Shaping a nanobody around an arginine on an anti-anti-sigma factor

An arginine projects from a helix of the Mycolicibacterium anti-anti-sigma factor, offering a binder both a positive charge to pair with and a long stem to lean on. This protein is our target, and the binder is a nanobody, a single antibody domain with three variable loops, CDR1 to CDR3, on a supporting framework.

The target sequence: MSTAWQSATVVRISAGGEVDAANSERLARYVFRYGANCRHLILDLSGVEFFAVDAFSTLRTIGHRCATAQVNWTLIPSRAVSRVLTLADPRGVLLSDALIAS

The starting nanobody: QVQLVESGGGLVQAGGSLRLSCAASGSTSGIDDMGWYRQAPGKQRDFLAVISSDGRTLYADSVKGRFTISRDNAKNTAYLQMNSLKVEDTAVYYCAAGEYSSPNAPYWGQGTQVTVSS

A model of the two together, with the target as the first chain:
Amino acid sequence: MSTAWQSATVVRISAGGEVDAANSERLARYVFRYGANCRHLILDLSGVEFFAVDAFSTLRTIGHRCATAQVNWTLIPSRAVSRVLTLADPRGVLLSDALIAS
Amino acid sequence: QVQLVESGGGLVQAGGSLRLSCAASGSTSGIDDMGWYRQAPGKQRDFLAVISSDGRTLYADSVKGRFTISRDNAKNTAYLQMNSLKVEDTAVYYCAAGEYSSPNAPYWGQGTQVTVSS
């Protein structure tokens, strides 16, 4: 996982490899720690090669925290992440106003 | 190339139970996830539950604790056990199957009607 501030208020947090329920809490904690004090979060999951359906709950948790903190956020999915979004959130309403980049 | 057939729908009294089945046939080797959705009259189709080929599950909050998804990989069949049914569970229930390597729209079944009477 990596962190890159793109301005004083915009942070990009990137992750890759495999994400499942066992390691997705670590992803969320990383986002909350290193994304603190941003106004705009870019969560870059384009490097994620495997995304388990039960890891979707972690994206909901991130979205809820962003909404509570009044932080705008963008999700950049990989093919693996997009597959799960299509199955678990076909109407695009569960991720607290996330912008889904393609 | 993949066909999904739902069964087990019908009329049930509130508080009752039903078990839905979804059998997949055709070119099923690429199927990873199977899921259940429902659509009530005048509403959009809602996600209920999904199960992966390795048994991981995800449930919508509205049905967690009342509905249980399971699958039999040898039969390419997914099940939805629905307990403590309420009148608001009345809908057409759809099965869907997603391919492992594709973010595209899943395959859909024809739907089975579930009607819960008070």

Residues are numbered sequentially along each chain, without an antibody numbering scheme. All structures and changes in binding described here are computed, and none has been checked by experiment.

The arginine is target Arg83, and it starts out in salt bridges with binder Asp32 and Asp33. The binder's CDR3 runs along the same helix, from target Arg79 to Leu87, while CDR2 covers a patch around target Asp20 and Val53. The framework reaches target Arg60, Ala88 and Arg91. Each variant mutates the binder and is compared with the parent sequence, meaning the best design up to that point.

Asp33Lys is predicted to be a large step back from the parent sequence. In CDR1, the aspartate pairs with target Arg83 and rests against target Leu87; with lysine, the model finds no reliable placement for the binder. A positive charge beside the arginine probably repels it.

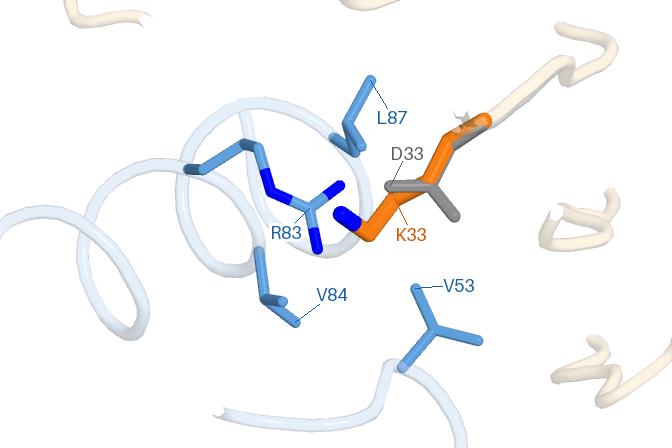
Asp33Lys, laid onto the parent's pose near target Arg83 and Leu87, with the old side chain gray, the new one orange and target residues blue. Throughout, dashed lines are the polar contacts of just the one model drawn; the description keeps to bonds found in a majority of the models.

The Ser52Gly/Tyr100Ala variant shows improved predicted binding. Binder position 52 in CDR2 only grazes target Val53, and position 100 in CDR3 only grazes target Arg83, both before and after. The gains come nearby: binder Asp33 now packs against target Val53, binder Val50 against target Leu87, and binder Pro103 against target Arg83. Smaller side chains may let the surfaces settle closer, though neither mutation can be credited alone. Both carry forward in the new parent sequence.

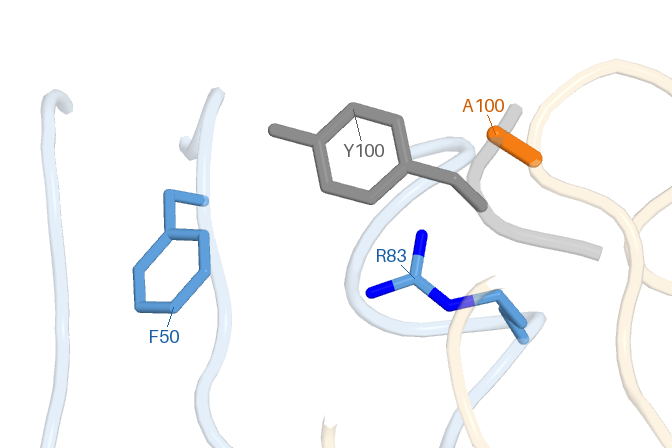
Tyr100Ala beside target Phe50 and Arg83.

With Thr57Asn/Pro103Gly, modeled binding goes down. Position 57 in CDR2 stays at the fringe of the interface. Binder Pro103, however, lies against target Arg79, Ser82 and Arg83, with a backbone hydrogen bond to target Thr86, and glycine merely brushes these residues. Binder Asp32 also stops packing on Arg83, and binder Asn104 loses its hydrogen bond to Thr86. Removing the side chain at 103 plausibly loosens CDR3 from the helix.

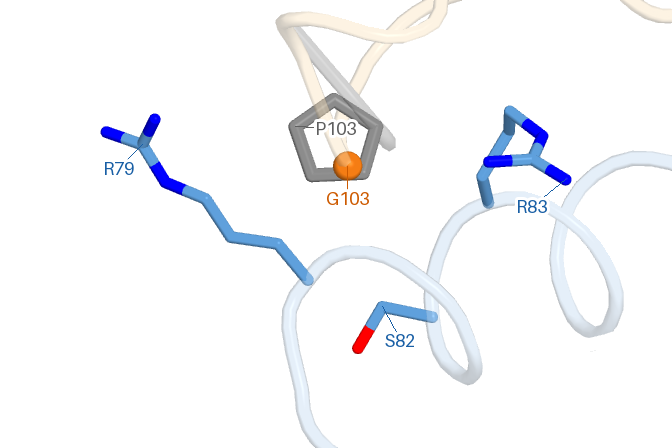
Pro103Gly beside target Arg79, Ser82 and Arg83.

Asp32Asn/Arg56Val is expected to weaken binding severely. In the parent, binder Asp32 pairs with target Arg83, while Arg56 in CDR2 bridges to target Asp20 and Asp54 and lies against target Ala52. Neither replacement is charged, and the variant has no dependable bound structure. Losing salt bridges in two loops at once is a likely cause.

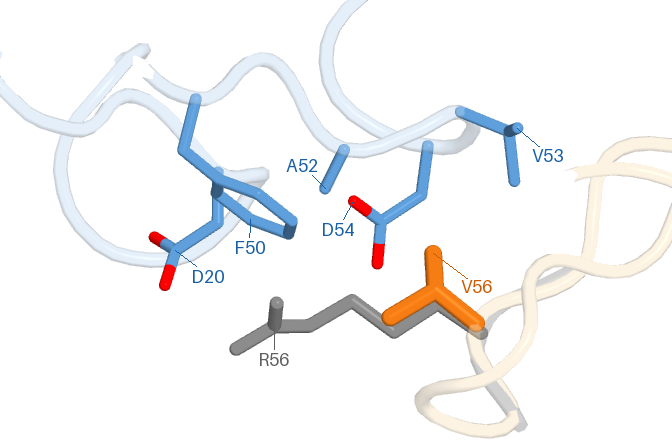
Arg56Val, laid onto the parent's pose near target Asp20, Ala52 and Asp54.

Asp54Asn/Thr57Ala is a predicted regression. Both CDR2 positions are peripheral: binder Asp54 skims target Phe50 and Ala52, the asparagine makes no lasting contact, and position 57 stays marginal. Yet binder Arg56, between them, loses its salt bridge to target Asp20 and its packing on Asp20 and Ala52. These neighbors may help hold the arginine in place.

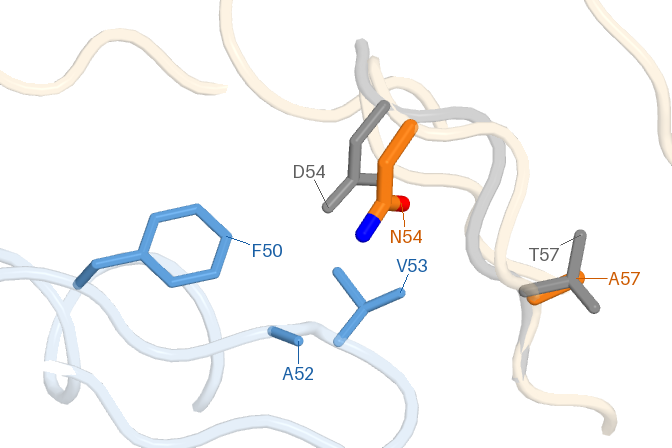
Asp54Asn and Thr57Ala near target Phe50, Ala52 and Val53.

The Asn104His variant shows reduced binding in the model. This CDR3 asparagine hydrogen-bonds to target Thr86, whereas histidine keeps no consistent contact. Histidine can form hydrogen bonds too, but its ring presumably puts the polar atoms in the wrong place for this one.

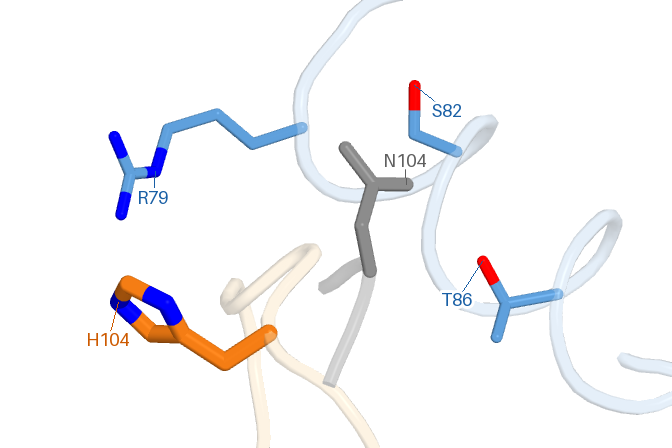
Asn104His near target Arg79, Ser82 and Thr86.

For Leu58Ile/Pro103Arg, predicted binding drops sharply. Binder Leu58 in CDR2 normally rests on target Phe56, and Pro103 on the helix, but the variant cannot be placed with confidence. Arginine at 103 would bring a positive charge close to target Arg79 and Arg83, and isoleucine's earlier branch could also spoil the fit against Phe56.

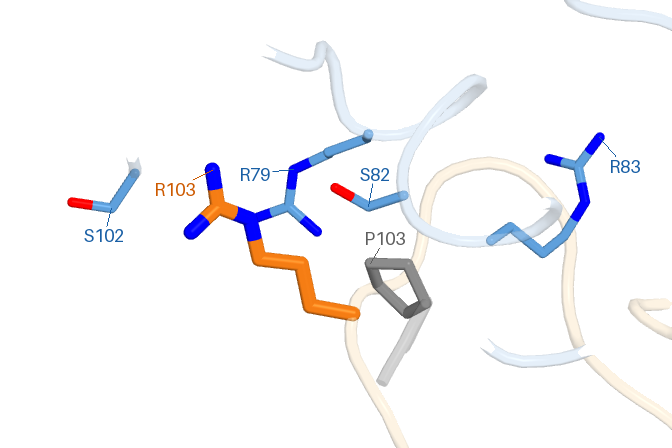
Pro103Arg, laid onto the parent's pose near target Arg79, Ser82 and Arg83.

Asp33Tyr/Ala100Gln greatly weakens computed binding. The tyrosine still packs on target Arg83 and Leu87, but gives up the aspartate's salt bridge and its contact with target Val53. Glutamine, like alanine, hardly meets Arg83. Elsewhere, binder Asp32 stops packing on Arg83, binder Ser101 loses a backbone hydrogen bond to target Arg79, and binder Pro103 leaves target Ser82. The added bulk may be pushing the loops away from the helix.

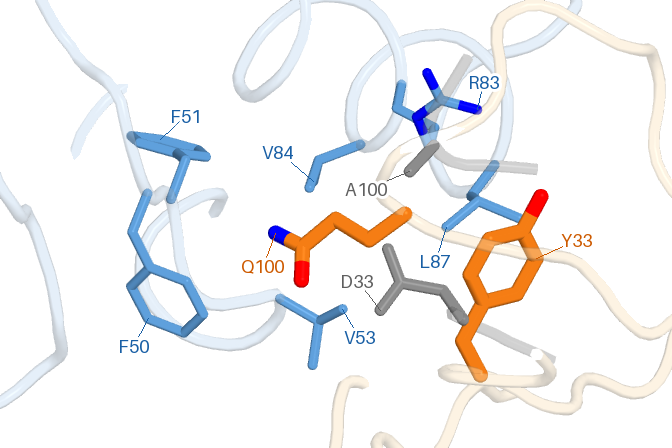
Asp33Tyr and Ala100Gln near target Val53, Arg83 and Leu87.

Asp54Val/Gly98Phe falls far behind the parent sequence in the predictions. Binder Asp54 sits at the edge of the site, and Gly98 in CDR3 makes only glancing contact with target Arg83 and Leu87. No convincing complex emerges for the variant. A rigid aromatic ring may not fit at 98, or the change in CDR2 may be responsible.

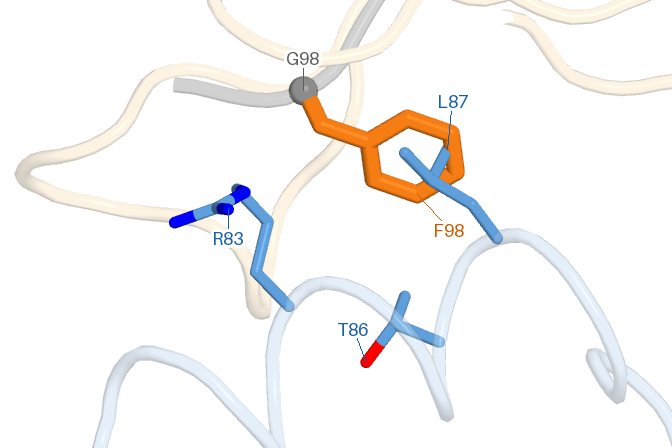
Gly98Phe, laid onto the parent's pose near target Arg83, Thr86 and Leu87.

The Asp33Tyr/Leu58Asp variant shows much poorer predicted binding, and its position on the target is uncertain. Tyrosine again brings a large ring to the spot between target Val53, Arg83 and Leu87. Meanwhile, aspartate at 58 replaces a hydrophobic partner for target Phe56 with a charge that would be costly to bury. Either could do the damage.

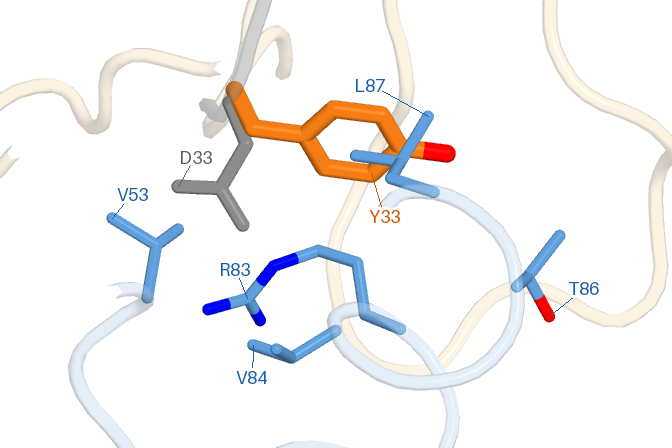
Asp33Tyr, laid onto the parent's pose near target Val53, Arg83 and Leu87.

With Asp32Trp/Pro103Trp, expected binding goes down steeply. Binder Trp32 packs against target Phe50 and Arg83 but cannot keep the salt bridge. Binder Trp103 reaches target Pro77 and Ser78 and retains Arg79 and Ser82, while losing Arg83 and the backbone hydrogen bond to Thr86. Binder Asn104 lets go of Thr86 as well. The new surface contact apparently does not repay the polar bonds it displaces.

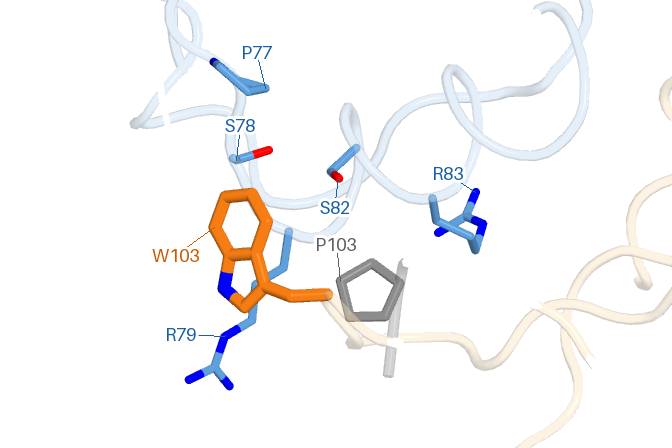
Pro103Trp near target Pro77, Ser78, Arg79, Ser82 and Arg83.

Thr57Ser/Pro103Thr is predicted to weaken binding considerably, leaving no trustworthy bound arrangement. Binder Thr57 has little contact to lose, only a light touch on target Val53 and Asp54. Threonine at 103 puts a hydroxyl where proline presents a nonpolar ring to the helix, which may be unfavorable. The contacts do not fully explain so large a loss from such modest changes.

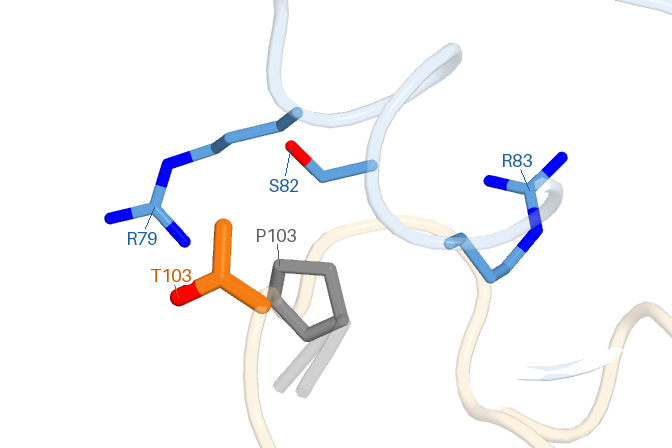
Pro103Thr, laid onto the parent's pose near target Arg79, Ser82 and Arg83.

Asp33His is a major regression in modeled binding. The aspartate's contacts with target Val53, Arg83 and Leu87 give way to a complex the model cannot settle. Histidine probably offers too little to either kind of neighbor, lacking a negative charge for the arginine and being rather polar and rigid for the valine and leucine.

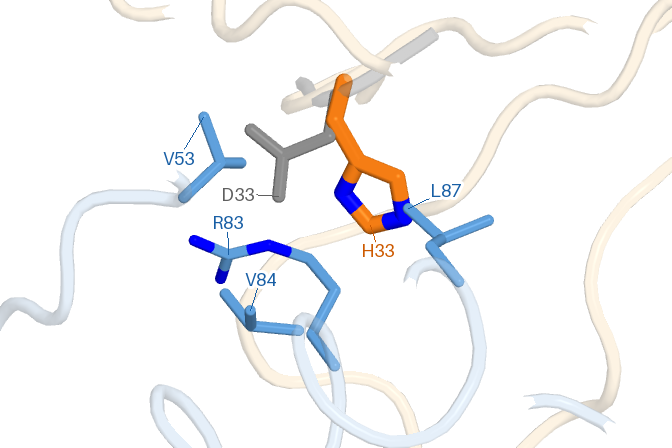
Asp33His, laid onto the parent's pose near target Val53, Arg83 and Leu87.

The Asp33Leu variant shows stronger predicted binding. Leucine gives up the salt bridge to target Arg83 but keeps the packing on target Val53, Arg83 and Leu87, and adds target Val84. In CDR2, binder Leu58 gains contact with Val53, while binder Arg56 loses its salt bridge to target Asp54. This single mutation suggests that position 33 faces a largely hydrophobic hollow, where a branched aliphatic side chain is worth more than the charge pair. Leu33 joins the parent sequence.

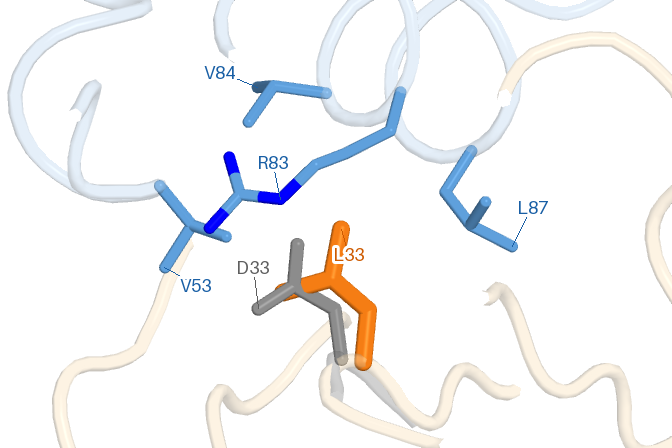
Asp33Leu among target Val53, Arg83, Val84 and Leu87.

For Asp54Leu/Arg56Leu, computed binding plunges, and no clear binding mode remains. Binder Asp54 only skims target Phe50, but binder Arg56 still bridges to target Asp20 and packs on target Ala52 and Asp54. Leucine at 56 would face two acidic residues with nothing to offer them, so this patch seems a poor home for hydrophobic side chains.

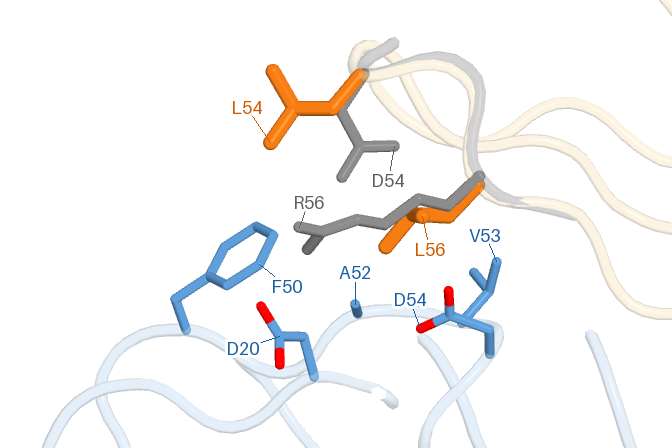
Asp54Leu and Arg56Leu, laid onto the parent's pose near target Asp20, Phe50 and Asp54.

Gly98Leu/Pro103Val strengthens modeled binding. Where glycine only grazes target Leu87, leucine packs on both Leu87 and Arg83. Valine preserves proline's packing on the helix and its backbone hydrogen bond to target Thr86. Binder Glu99 and Ala100 gain backbone hydrogen bonds to target Arg83 and Arg79, respectively, and framework Phe47 reaches Leu87. In exchange, binder Asp32 stops packing on Arg83, and binder Leu33 loses target Val53 and Val84. Leucine seems to fill a gap while valine maintains the fit, but their contributions cannot be separated. Both enter the parent sequence.

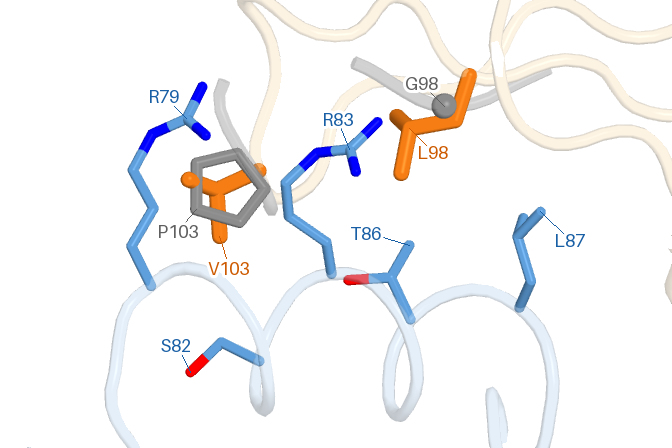
Gly98Leu and Pro103Val along target Arg79, Ser82, Arg83, Thr86 and Leu87.

Arg56Phe/Ser102Arg is a large predicted setback, with no well-defined complex. Phenylalanine cannot replace binder Arg56's salt bridge to target Asp20. In CDR3, binder Ser102 hydrogen-bonds to target Arg83 through the backbone, and an arginine here would add bulk and like charge. Both changes plausibly work against the local electrostatics.

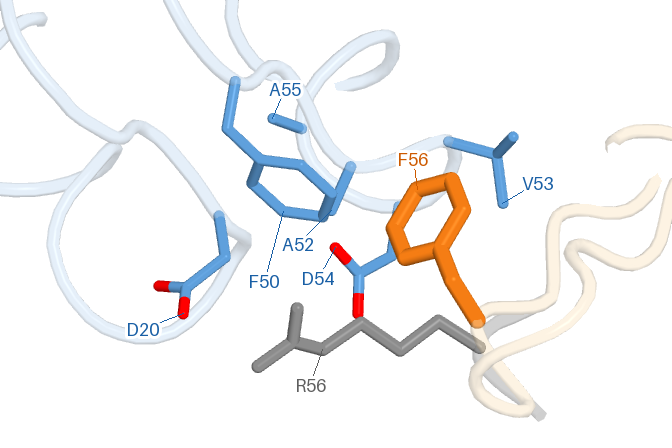
Arg56Phe, laid onto the parent's pose near target Asp20, Ala52 and Asp54.

The Leu33Ser/Ser101Lys variant shows greatly reduced predicted binding, and the model cannot say where it sits. Serine is small and polar, a poor substitute for leucine against target Arg83 and Leu87. Binder Ser101 makes a backbone hydrogen bond to target Arg79, which a lysine might repel. The loss could come from either position or both.

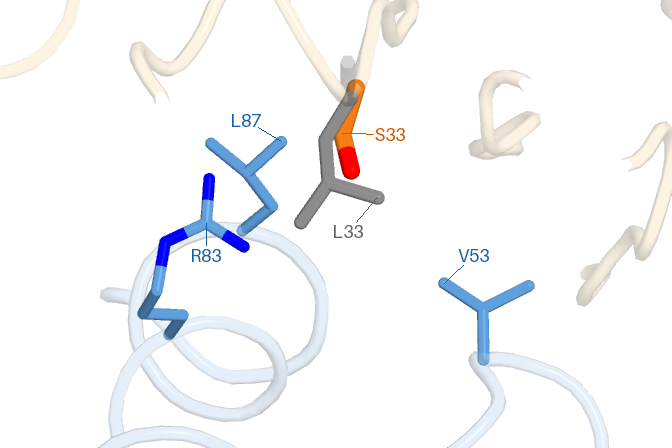
Leu33Ser, laid onto the parent's pose near target Val53, Arg83 and Leu87.

The best design overall carries Asp33Leu/Ser52Gly/Gly98Leu/Tyr100Ala/Pro103Val. It is predicted to bind far better than the starting nanobody, with a confidently modeled interface.

The final sequence: QVQLVESGGGLVQAGGSLRLSCAASGSTSGIDLMGWYRQAPGKQRDFLAVIGSDGRTLYADSVKGRFTISRDNAKNTAYLQMNSLKVEDTAVYYCAALEASSVNAPYWGQGTQVTVSS

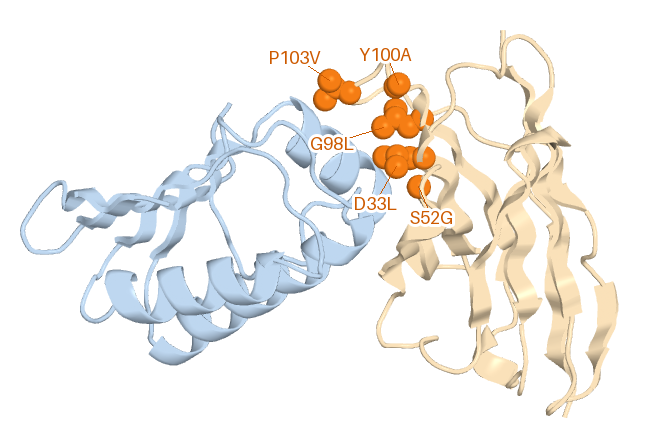
The final complex, with the target pale blue, the binder pale orange and side chains that differ from the start as orange spheres.

For this target, the predictions favor aliphatic packing around Arg83 and Leu87, bordered by matched charges. Leucine at binder position 33 has the most direct support. Leucine at 98 shares that surface, and a compact nonpolar residue at 103, valine or proline, suits the adjoining stretch of helix. Small residues at 52 and 100 are favored as a pair. The backbone of binder residues 99 to 103 bonds to target Arg79, Arg83 and Thr86, and asparagine is preferred to histidine at 104.

Around that core, the favored design keeps binder Asp32 for target Arg83, Arg56 for target Asp20, and Leu58 for target Val53 and Phe56, along with binder Asp54 and Thr57 beside Arg56. These preferences rest on paired mutations, so they are less certain. Binder Tyr37, Phe47, Val50 and Pro106 surround target Leu87, while binder Asp46 and Asp61 pair with target Arg91 and Arg60, though none of these binder positions is varied here.

The predictions disfavor new positive charges near target Arg79 and Arg83, aromatic rings at binder positions 32, 33, 98 and 103, and hydrophobic replacements for binder Arg56.